# An antibody interface with a streptococcal DUF1642 protein

A lone tryptophan, set in a helix beside a lysine, marks a site of helices, strands and loops on the DUF1642 domain-containing protein from Streptococcus. The binder is an antibody Fv, numbered sequentially along each chain. All structures and outcomes described here are computed predictions, and none has been tested by experiment.

Target sequence: MDGYEIKQEKLYTVEIPDPNRPDIATFLYKENGKVFIGTDIFLDEVPNYKWKNEPENQLTESEIKKDFEWAWQFREEVD

Starting design: VH: QVQLVQSGAEVKKPGASVKVSCKASGYTYKRHVDHWVRQAPGQGLEWMGYIDPYYDQIKYNEKFKGKATMTSDTSASTAYMELSSLRSDDTAVYYCARNIPYSPIMGYWGQGTTVTVSS VL: DIVMTQSPSTLSASVGDRVTITCKASQSINKYLAWYQQKPGKAPKLLISDASTLQSGVPSRFSGSGSGTEFTLTISSLQPDDFATYFCQQYGTSTLTFGQGTKLEIK

The two are predicted to dock like this:
């Protein structure tokens, strides 16, 4: 085949366990090329997984491992 | 710089209704929750509730259920709170406040809207 | 609802004093407590989040401590700009509540 394929890095969501706020999601997100830890702003409702569909919450392996390698264990691959 | 700009002061008679607006600018994060907070003259702060348009959730303080109705127009970056069946004890300053990014804490506040209900 | 009780209700102090304001929750809220400063005719201003995290632009003379049910706001050396009303507010539950406020007055 003479077309070419642009390889896309696999994307992951990273939800960090927080026993102090078990009813709220704590996760990694990207802003302006940097990765941060954030929480869902939802206070005590059962976590809605809608945040996993947001592009800023979908990170590459290299983005995660730069400053948050310890959190790599909590990754879920984006389909 | 984040700004919340509220609609102007209102003077109403008992039994009327009022709708306060709160327009946000400079807030760049995709998700937000807008709170409404009441302060009666010389009194403390009372949390009235919040609206979360991302999860389609509204939480009212039980004290204000049936009195307050919160709505949001996300395309206009504007939150609204309507107070119905106004009484003189609804006289207060009403604040809107928005969460700091990725946190539930009220970090950005409107200037307040004074609602005066007099007979 | 979680009742937040501040003490004292009014505090008289002089410039340069060390001032402590206490907030007590009716049940544990872990560290999920914020402190606000409010001046007459103005909206509240967030000072401290998560009991002890100082917000950007807030002078370092402000500090917070505590967890569970008892929390303090401390101003290490009071300045003229600090005379205001201070509120604690819990966000350990989805029904948020404020303390009744502490008015800090010039002695």
């Amino acid at each position: 085949m003479d077309g070419y394929e642009i390889k896309q890095e696999k994307l992951y969501t990273v939800e960090i366990p927080d026993p102090n706020r078990p009813d709220i999601a704590t996760f990694l997100y990207k802003e302006n090329g940097k990765v941060f830890i954030g929480t869902d702003i939802f206070l005590d409702e059962v976590p809605n997984y809608k945040w996993k569909n947001e592009p800023e919450n979908q990170l590459t392996e290299s983005e995660i491992k730069k400053d948050f390698e310890w959190a790599w264990q909590f990754r879920e691959e984006v389909d | 710089q984040v700004q919340l700009v509220q609609s102007g002061a209102e003077v109403k008679k008992p039994g009327a209704s009022v709708k306060v607006s709160c327009k946000a600018s400079g807030y760049t994060y995709k998700r937000h929750v807008d709170h409404w907070v009441r302060q009666a003259p010389g009194q403390g702060l009372e949390w009235m509730g919040y609206i979360d348009p991302y999860y389609d959730q509204i939480k009212y303080n039980e004290k204000f259920k049936g009195k307050a109705t919160m709505t949001s127009d996300t395309s206009a970056s504007t939150a609204y709170m309507e107070l119905s069946s106004l009484r003189s004890d609804d006289t207060a300053v009403y604040y809107c406040a928005r969460n700091i990014p990725y946190s539930p804490i009220m970090g950005y506040w409107g200037q307040g809207t004074t609602v005066t209900v007099s007979s | 609802d979680i009742v937040m009780t501040q003490s004292p209700s009014t505090l008289s102090a002089s410039v340069g004093d060390r001032v402590t304001i206490t907030c007590k929750a009716s049940q544990s809220i872990n560290k999920y407590l914020a402190w606000y400063q409010q001046k007459p005719g103005k909206a509240p201003k967030l000072l401290i989040s998560d009991a002890s995290t100082l917000q950007s632009g807030v002078p370092s003379r402000f500090s917070g401590s505590g967890s569970g049910t008892e929390f303090t706001l401390t101003i290490s050396s009071l300045q003229p700009d600090d005379f205001a009303t201070y509120f604690c507010q819990q966000y350990g539950t989805s029904t948020l509540t404020f303390g009744q406020g502490t008015k800090l007055e010039i002695k």

Each mutant is compared with the reference, the best design up to that point. Binder residues are labelled heavy or light.

## The light-chain loops and the target strands

The first swap, light S94G, removes a CDR-L3 serine that hydrogen-bonds to target Asp44. The predicted interface is plausibly less stable. The mutant cannot be placed reliably on the target, so the lost hydroxyl and a looser loop are only possible causes.

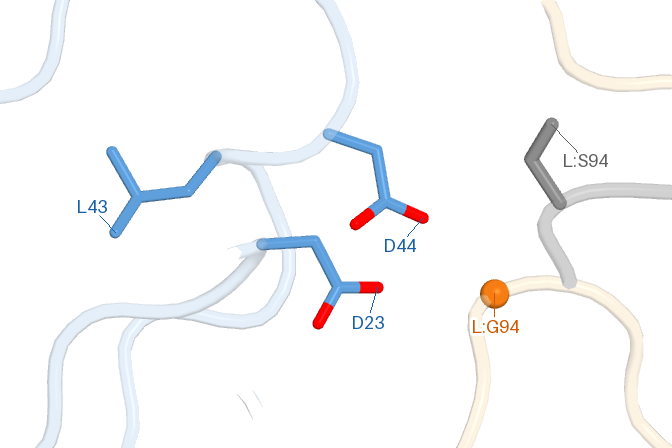
Light S94G near target Asp23, Leu43 and Asp44, with the old side chain gray, the new residue orange and the target blue. Only one of the repeated predictions is pictured each time, with dashes for its possible hydrogen bonds; only those that persist from model to model count as bonds in the text.

Heavy Y29A+Y102T replaces two tyrosines. Heavy Tyr29 hydrogen-bonds to target Glu31, while heavy Tyr102 rests against target Phe27 and Tyr29 and pairs backbones with target Thr39. Here the pair lowers predicted binding. No dependable structure emerges, and the cost cannot be divided between the rings.

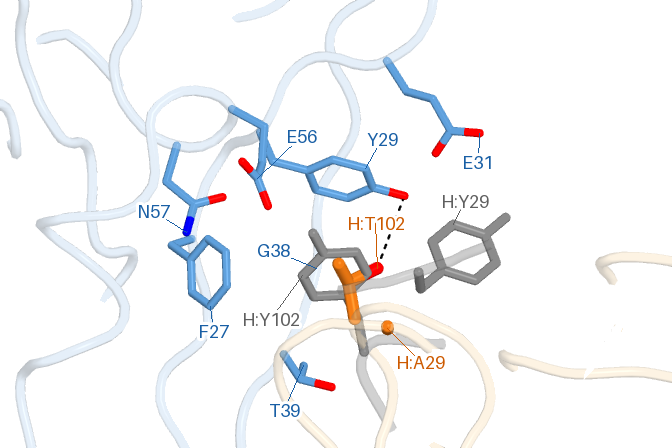
Heavy Y29A+Y102T beside target Phe27, Tyr29, Glu31 and Thr39.

Light Y32L puts leucine in place of a CDR-L1 ring lying against target Arg21. The computed verdict on binding is unfavorable. The new geometry is uncertain, but a flat ring probably suits arginine better than a branched side chain does.

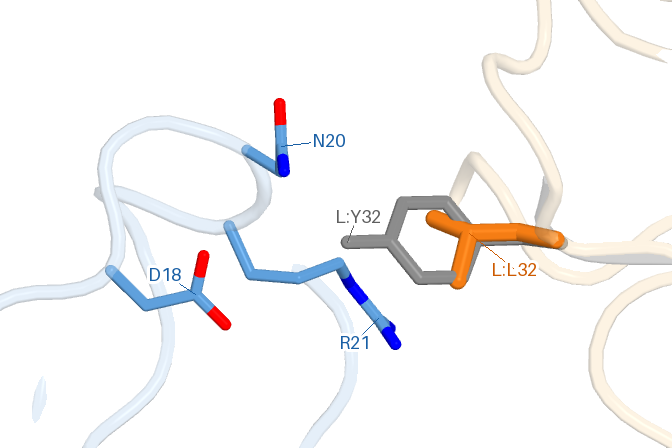
Light Y32L, laid onto the earlier design's pose, with target Asp18, Asn20 and Arg21.

## CDR-H3 and CDR-L1

Heavy P104T alters a CDR-H3 proline that only grazes target Arg21, Thr39 and Ile41. The modelled interface is plausibly more stable, and this mutant becomes the reference. The threonine meets target Phe42, although heavy Tyr29 loses target Glu31 and heavy Lys30 stops packing against target Glu54. Releasing proline's backbone constraint may let the loop settle better.

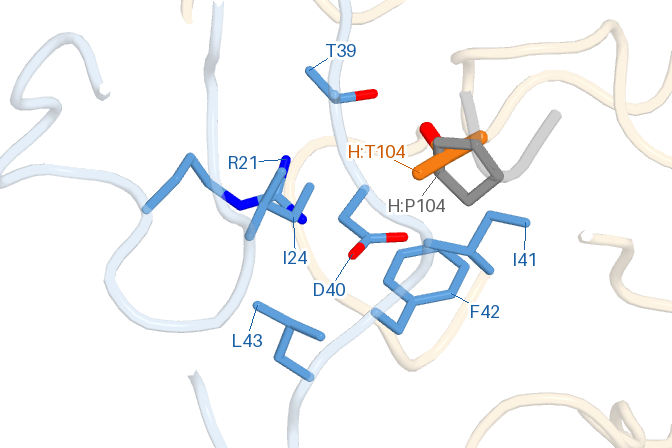
Heavy P104T among target Arg21, Thr39, Ile41 and Phe42.

Light Y32H changes the tyrosine that now both covers target Arg21 and hydrogen-bonds to target Asp18. The swap lowers expected binding. Histidine loses the bond and scarcely reaches the arginine, and contacts around target Phe42 rearrange. As with leucine, the loss of tyrosine's broad face and hydroxyl is a likely cause.

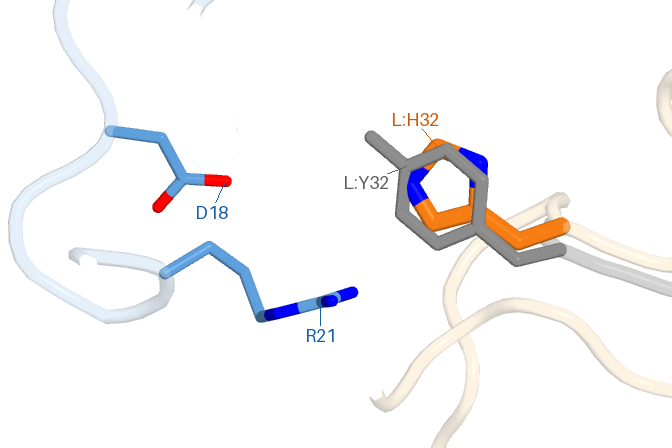
Light Y32H with target Asp18 and Arg21.

## Around CDR-H2

Heavy K59H replaces a lysine in marginal contact with target Asp44. For binding, the prediction is unfavorable. Histidine merely brushes target Leu43, and heavy Tyr50 and Thr104 leave target Phe42. A positive charge may help near this acidic surface even without a salt bridge.

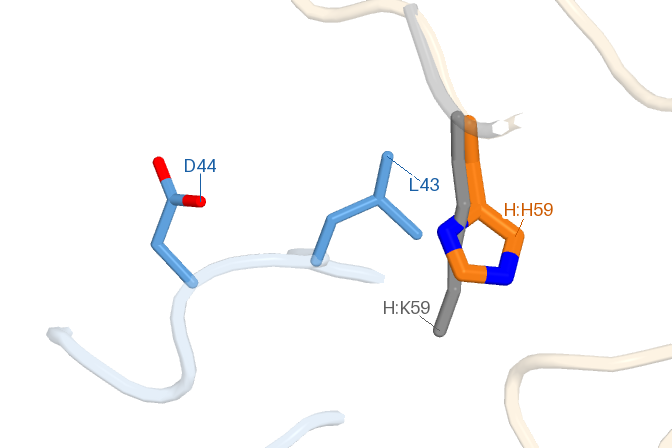
Heavy K59H near target Leu43 and Asp44.

Heavy V33I+Y55K changes a CDR-H1 valine with no persistent contact and a CDR-H2 tyrosine lying against target Lys50. The interface is predicted to be far less stable. No reliable bound arrangement is found. Repulsion between the two lysines is conceivable, but neither swap is tested alone.

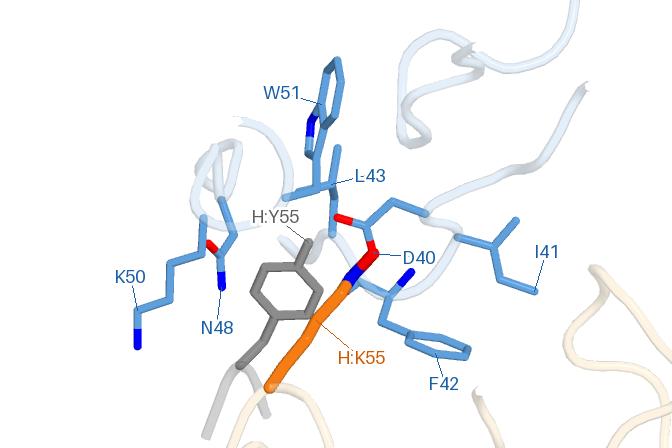
Heavy Y55K with target Asp40, Asn48, Lys50 and Trp51.

## CDR-L3 and the arginine loop

Light G92L adds a side chain where glycine hardly meets target Arg21. Here the swap raises predicted binding and is carried forward. Leucine lies against the arginine and hydrogen-bonds to it through its own backbone. These gains apparently outweigh the lost bond between light Tyr32 and target Asp18.

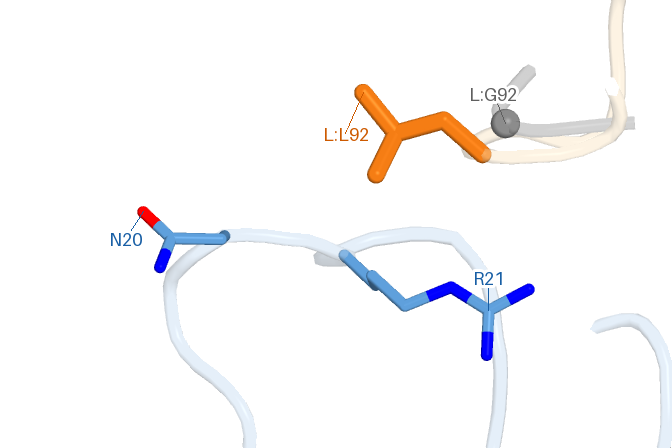
Light G92L beside target Asn20 and Arg21.

Light Y91H alters the neighbouring tyrosine, whose backbone also bonds to target Arg21. The modelled effect on binding is unfavorable. Histidine keeps only a glancing contact, although light Leu92 gains one with target Asn20. The larger ring may hold the backbone in position for that bond.

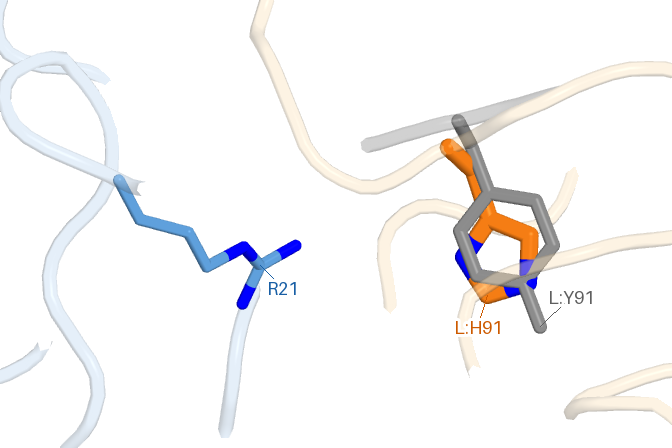
Light Y91H with target Arg21.

## The heavy-chain loops over the strands

In heavy Q57K+Y102H, the original glutamine skims target Leu43 and Glu45, while the tyrosine covers target Phe27, Tyr29 and Gly38 and pairs with Thr39. The computed interface is plausibly less stable. Lysine reaches target Asn48 and the Val46 backbone. Histidine keeps target Tyr29 and Thr39 and bonds to Glu31 and Asp40, but loses Phe27 and Gly38. The added hydrogen bonds may not repay the lost packing, though either swap could be responsible.

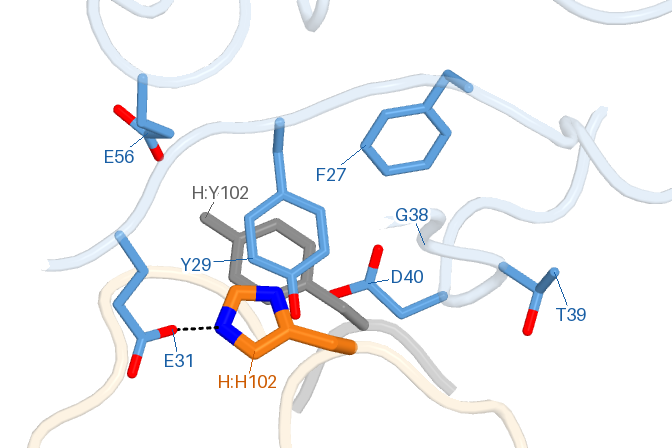
Heavy Y102H among target Phe27, Tyr29, Glu31 and Thr39.

Heavy V33I+Y50W enlarges two residues that lack steady target contacts. The pair keeps predicted binding about level and is not retained. Both new side chains meet target Ile41, tryptophan also reaches target Leu43, and heavy Arg31 gains a salt bridge to target Glu56. These contacts do not explain the absence of a gain.

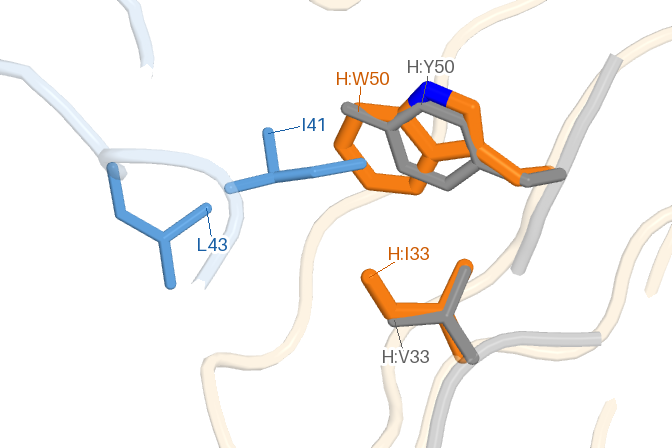
Heavy V33I+Y50W with target Ile41 and Leu43.

Heavy K59N replaces the CDR-H2 lysine, now just within reach of target Asp23. The predicted binding verdict is unfavorable. Asparagine contacts target Leu43, and heavy Thr104 gains target Ile41. Like histidine, asparagine gives up lysine's charge, which supports an electrostatic role for this position.

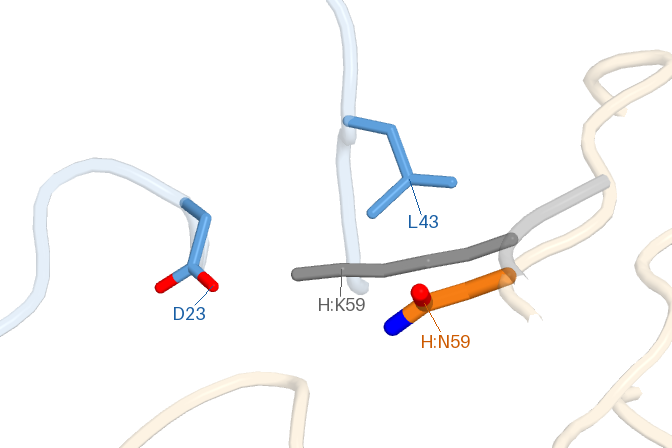
Heavy K59N near target Asp23 and Leu43.

Heavy V33M lengthens the valine, which still has no regular partner. The resulting interface is predicted to be less stable. Methionine and heavy Thr104 both gain contact with target Ile41, leaving the decline unexplained.

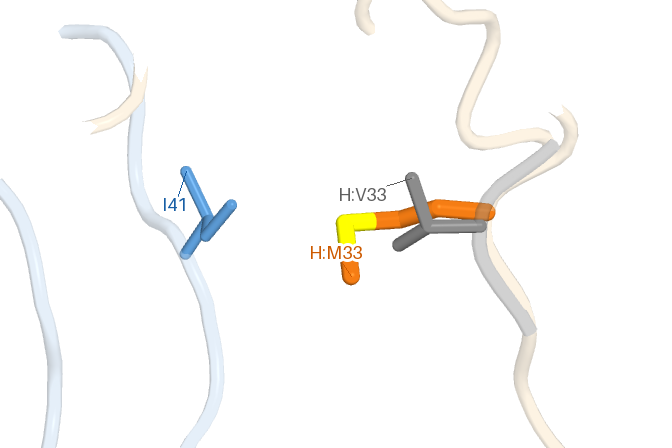
Heavy V33M beside target Ile41.

Heavy Y29K+D52Y replaces a tyrosine that again touches and hydrogen-bonds to target Glu31, and an aspartate with no lasting contact. Together the swaps raise computed binding, and both enter the reference. Lysine forms a salt bridge with target Glu31, while the new tyrosine bonds to target Asp40 and lies across Asp40 and Ile41. Heavy Arg31 moves its salt bridge from target Asp40 to Glu56, and heavy Tyr102 and Thr104 gain packing against target Glu56 and Asp40, respectively. Better charge matching and added packing may both contribute, but neither swap is isolated.

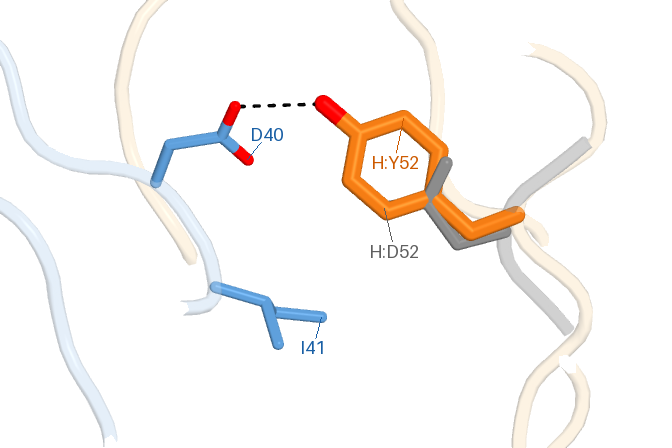
Heavy D52Y with target Asp40 and Ile41.

## The charged flanks

Heavy K30Y + light Y32Q removes a lysine salt-bridged to target Glu54 and the ring against target Arg21. The expected effect on binding is unfavorable. Glutamine still meets the arginine, but heavy Tyr30 finds no steady partner, and heavy Lys29 loses target Glu31. New contacts with target Asp40 and Asp23 seem not to compensate, and either swap could carry the cost.

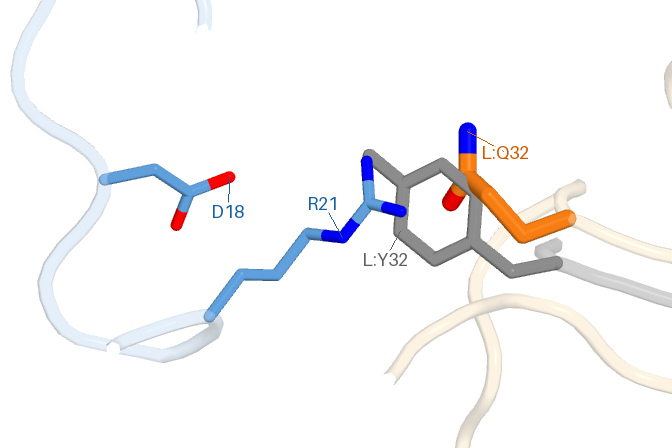
Light Y32Q with target Asp18 and Arg21.

Light Y91L+L92E changes two residues whose backbones bond to target Arg21, against which the leucine also rests. The modelled interface is plausibly less stable. Both bonds survive and glutamate adds a salt bridge, yet heavy Tyr52 and light Ser94 lose target Ile41. That loss, or the cost of another carboxylate near an acidic target, may outweigh the bridge.

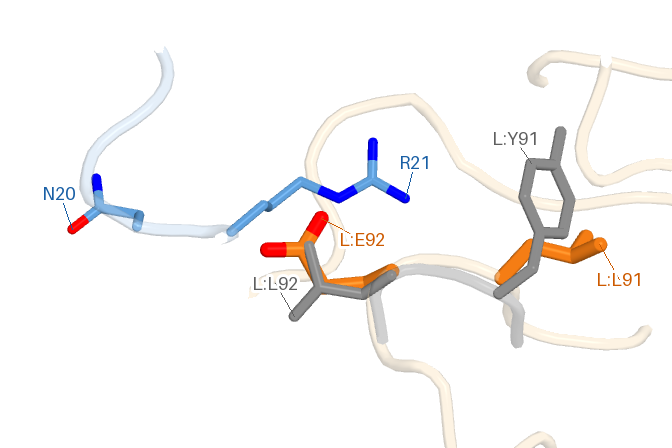
Light Y91L+L92E beside target Asn20 and Arg21.

## The whole interface

The best design carries heavy Y29K+D52Y+P104T and light G92L. It is predicted to bind far better than the starting design, and its interface is modelled with confidence.

Final design: VH: QVQLVQSGAEVKKPGASVKVSCKASGYTKKRHVDHWVRQAPGQGLEWMGYIYPYYDQIKYNEKFKGKATMTSDTSASTAYMELSSLRSDDTAVYYCARNIPYSTIMGYWGQGTTVTVSS VL: DIVMTQSPSTLSASVGDRVTITCKASQSINKYLAWYQQKPGKAPKLLISDASTLQSGVPSRFSGSGSGTEFTLTISSLQPDDFATYFCQQYLTSTLTFGQGTKLEIK

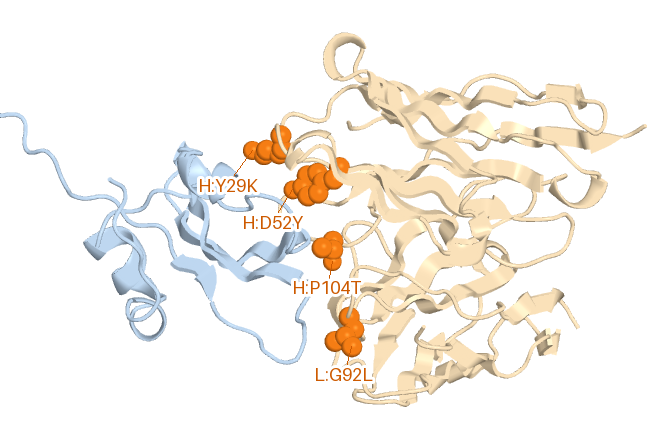
The final complex, with the target pale blue, the binder pale orange and side chains that differ from the start as orange spheres.

On the heavy chain, the predictions favor basic side chains at positions 29, 30 and 31, facing target Glu31, Glu54 and Glu56, along with lysine at 59. They also favor tyrosines: heavy Tyr52 over target Asp40 and Ile41, heavy Tyr54 against target Lys50 and Trp51, heavy Tyr55 beside target Leu43 and Asn48, and heavy Tyr102 on target Phe27 and Tyr29. CDR-H3 pairs its backbone with target Thr39 and fares better with threonine than proline at 104. On the light chain, the favored arrangement surrounds target Arg21 with Tyr32, the Tyr91 backbone and Leu92, and keeps serine at 94 for hydrogen bonding.

The predictions argue against shrinking the light-chain rings, removing the charge at heavy 59, or placing methionine at heavy 33 or glycine at light 94. They also discourage combinations that gain a hydrogen bond or salt bridge while giving up existing packing.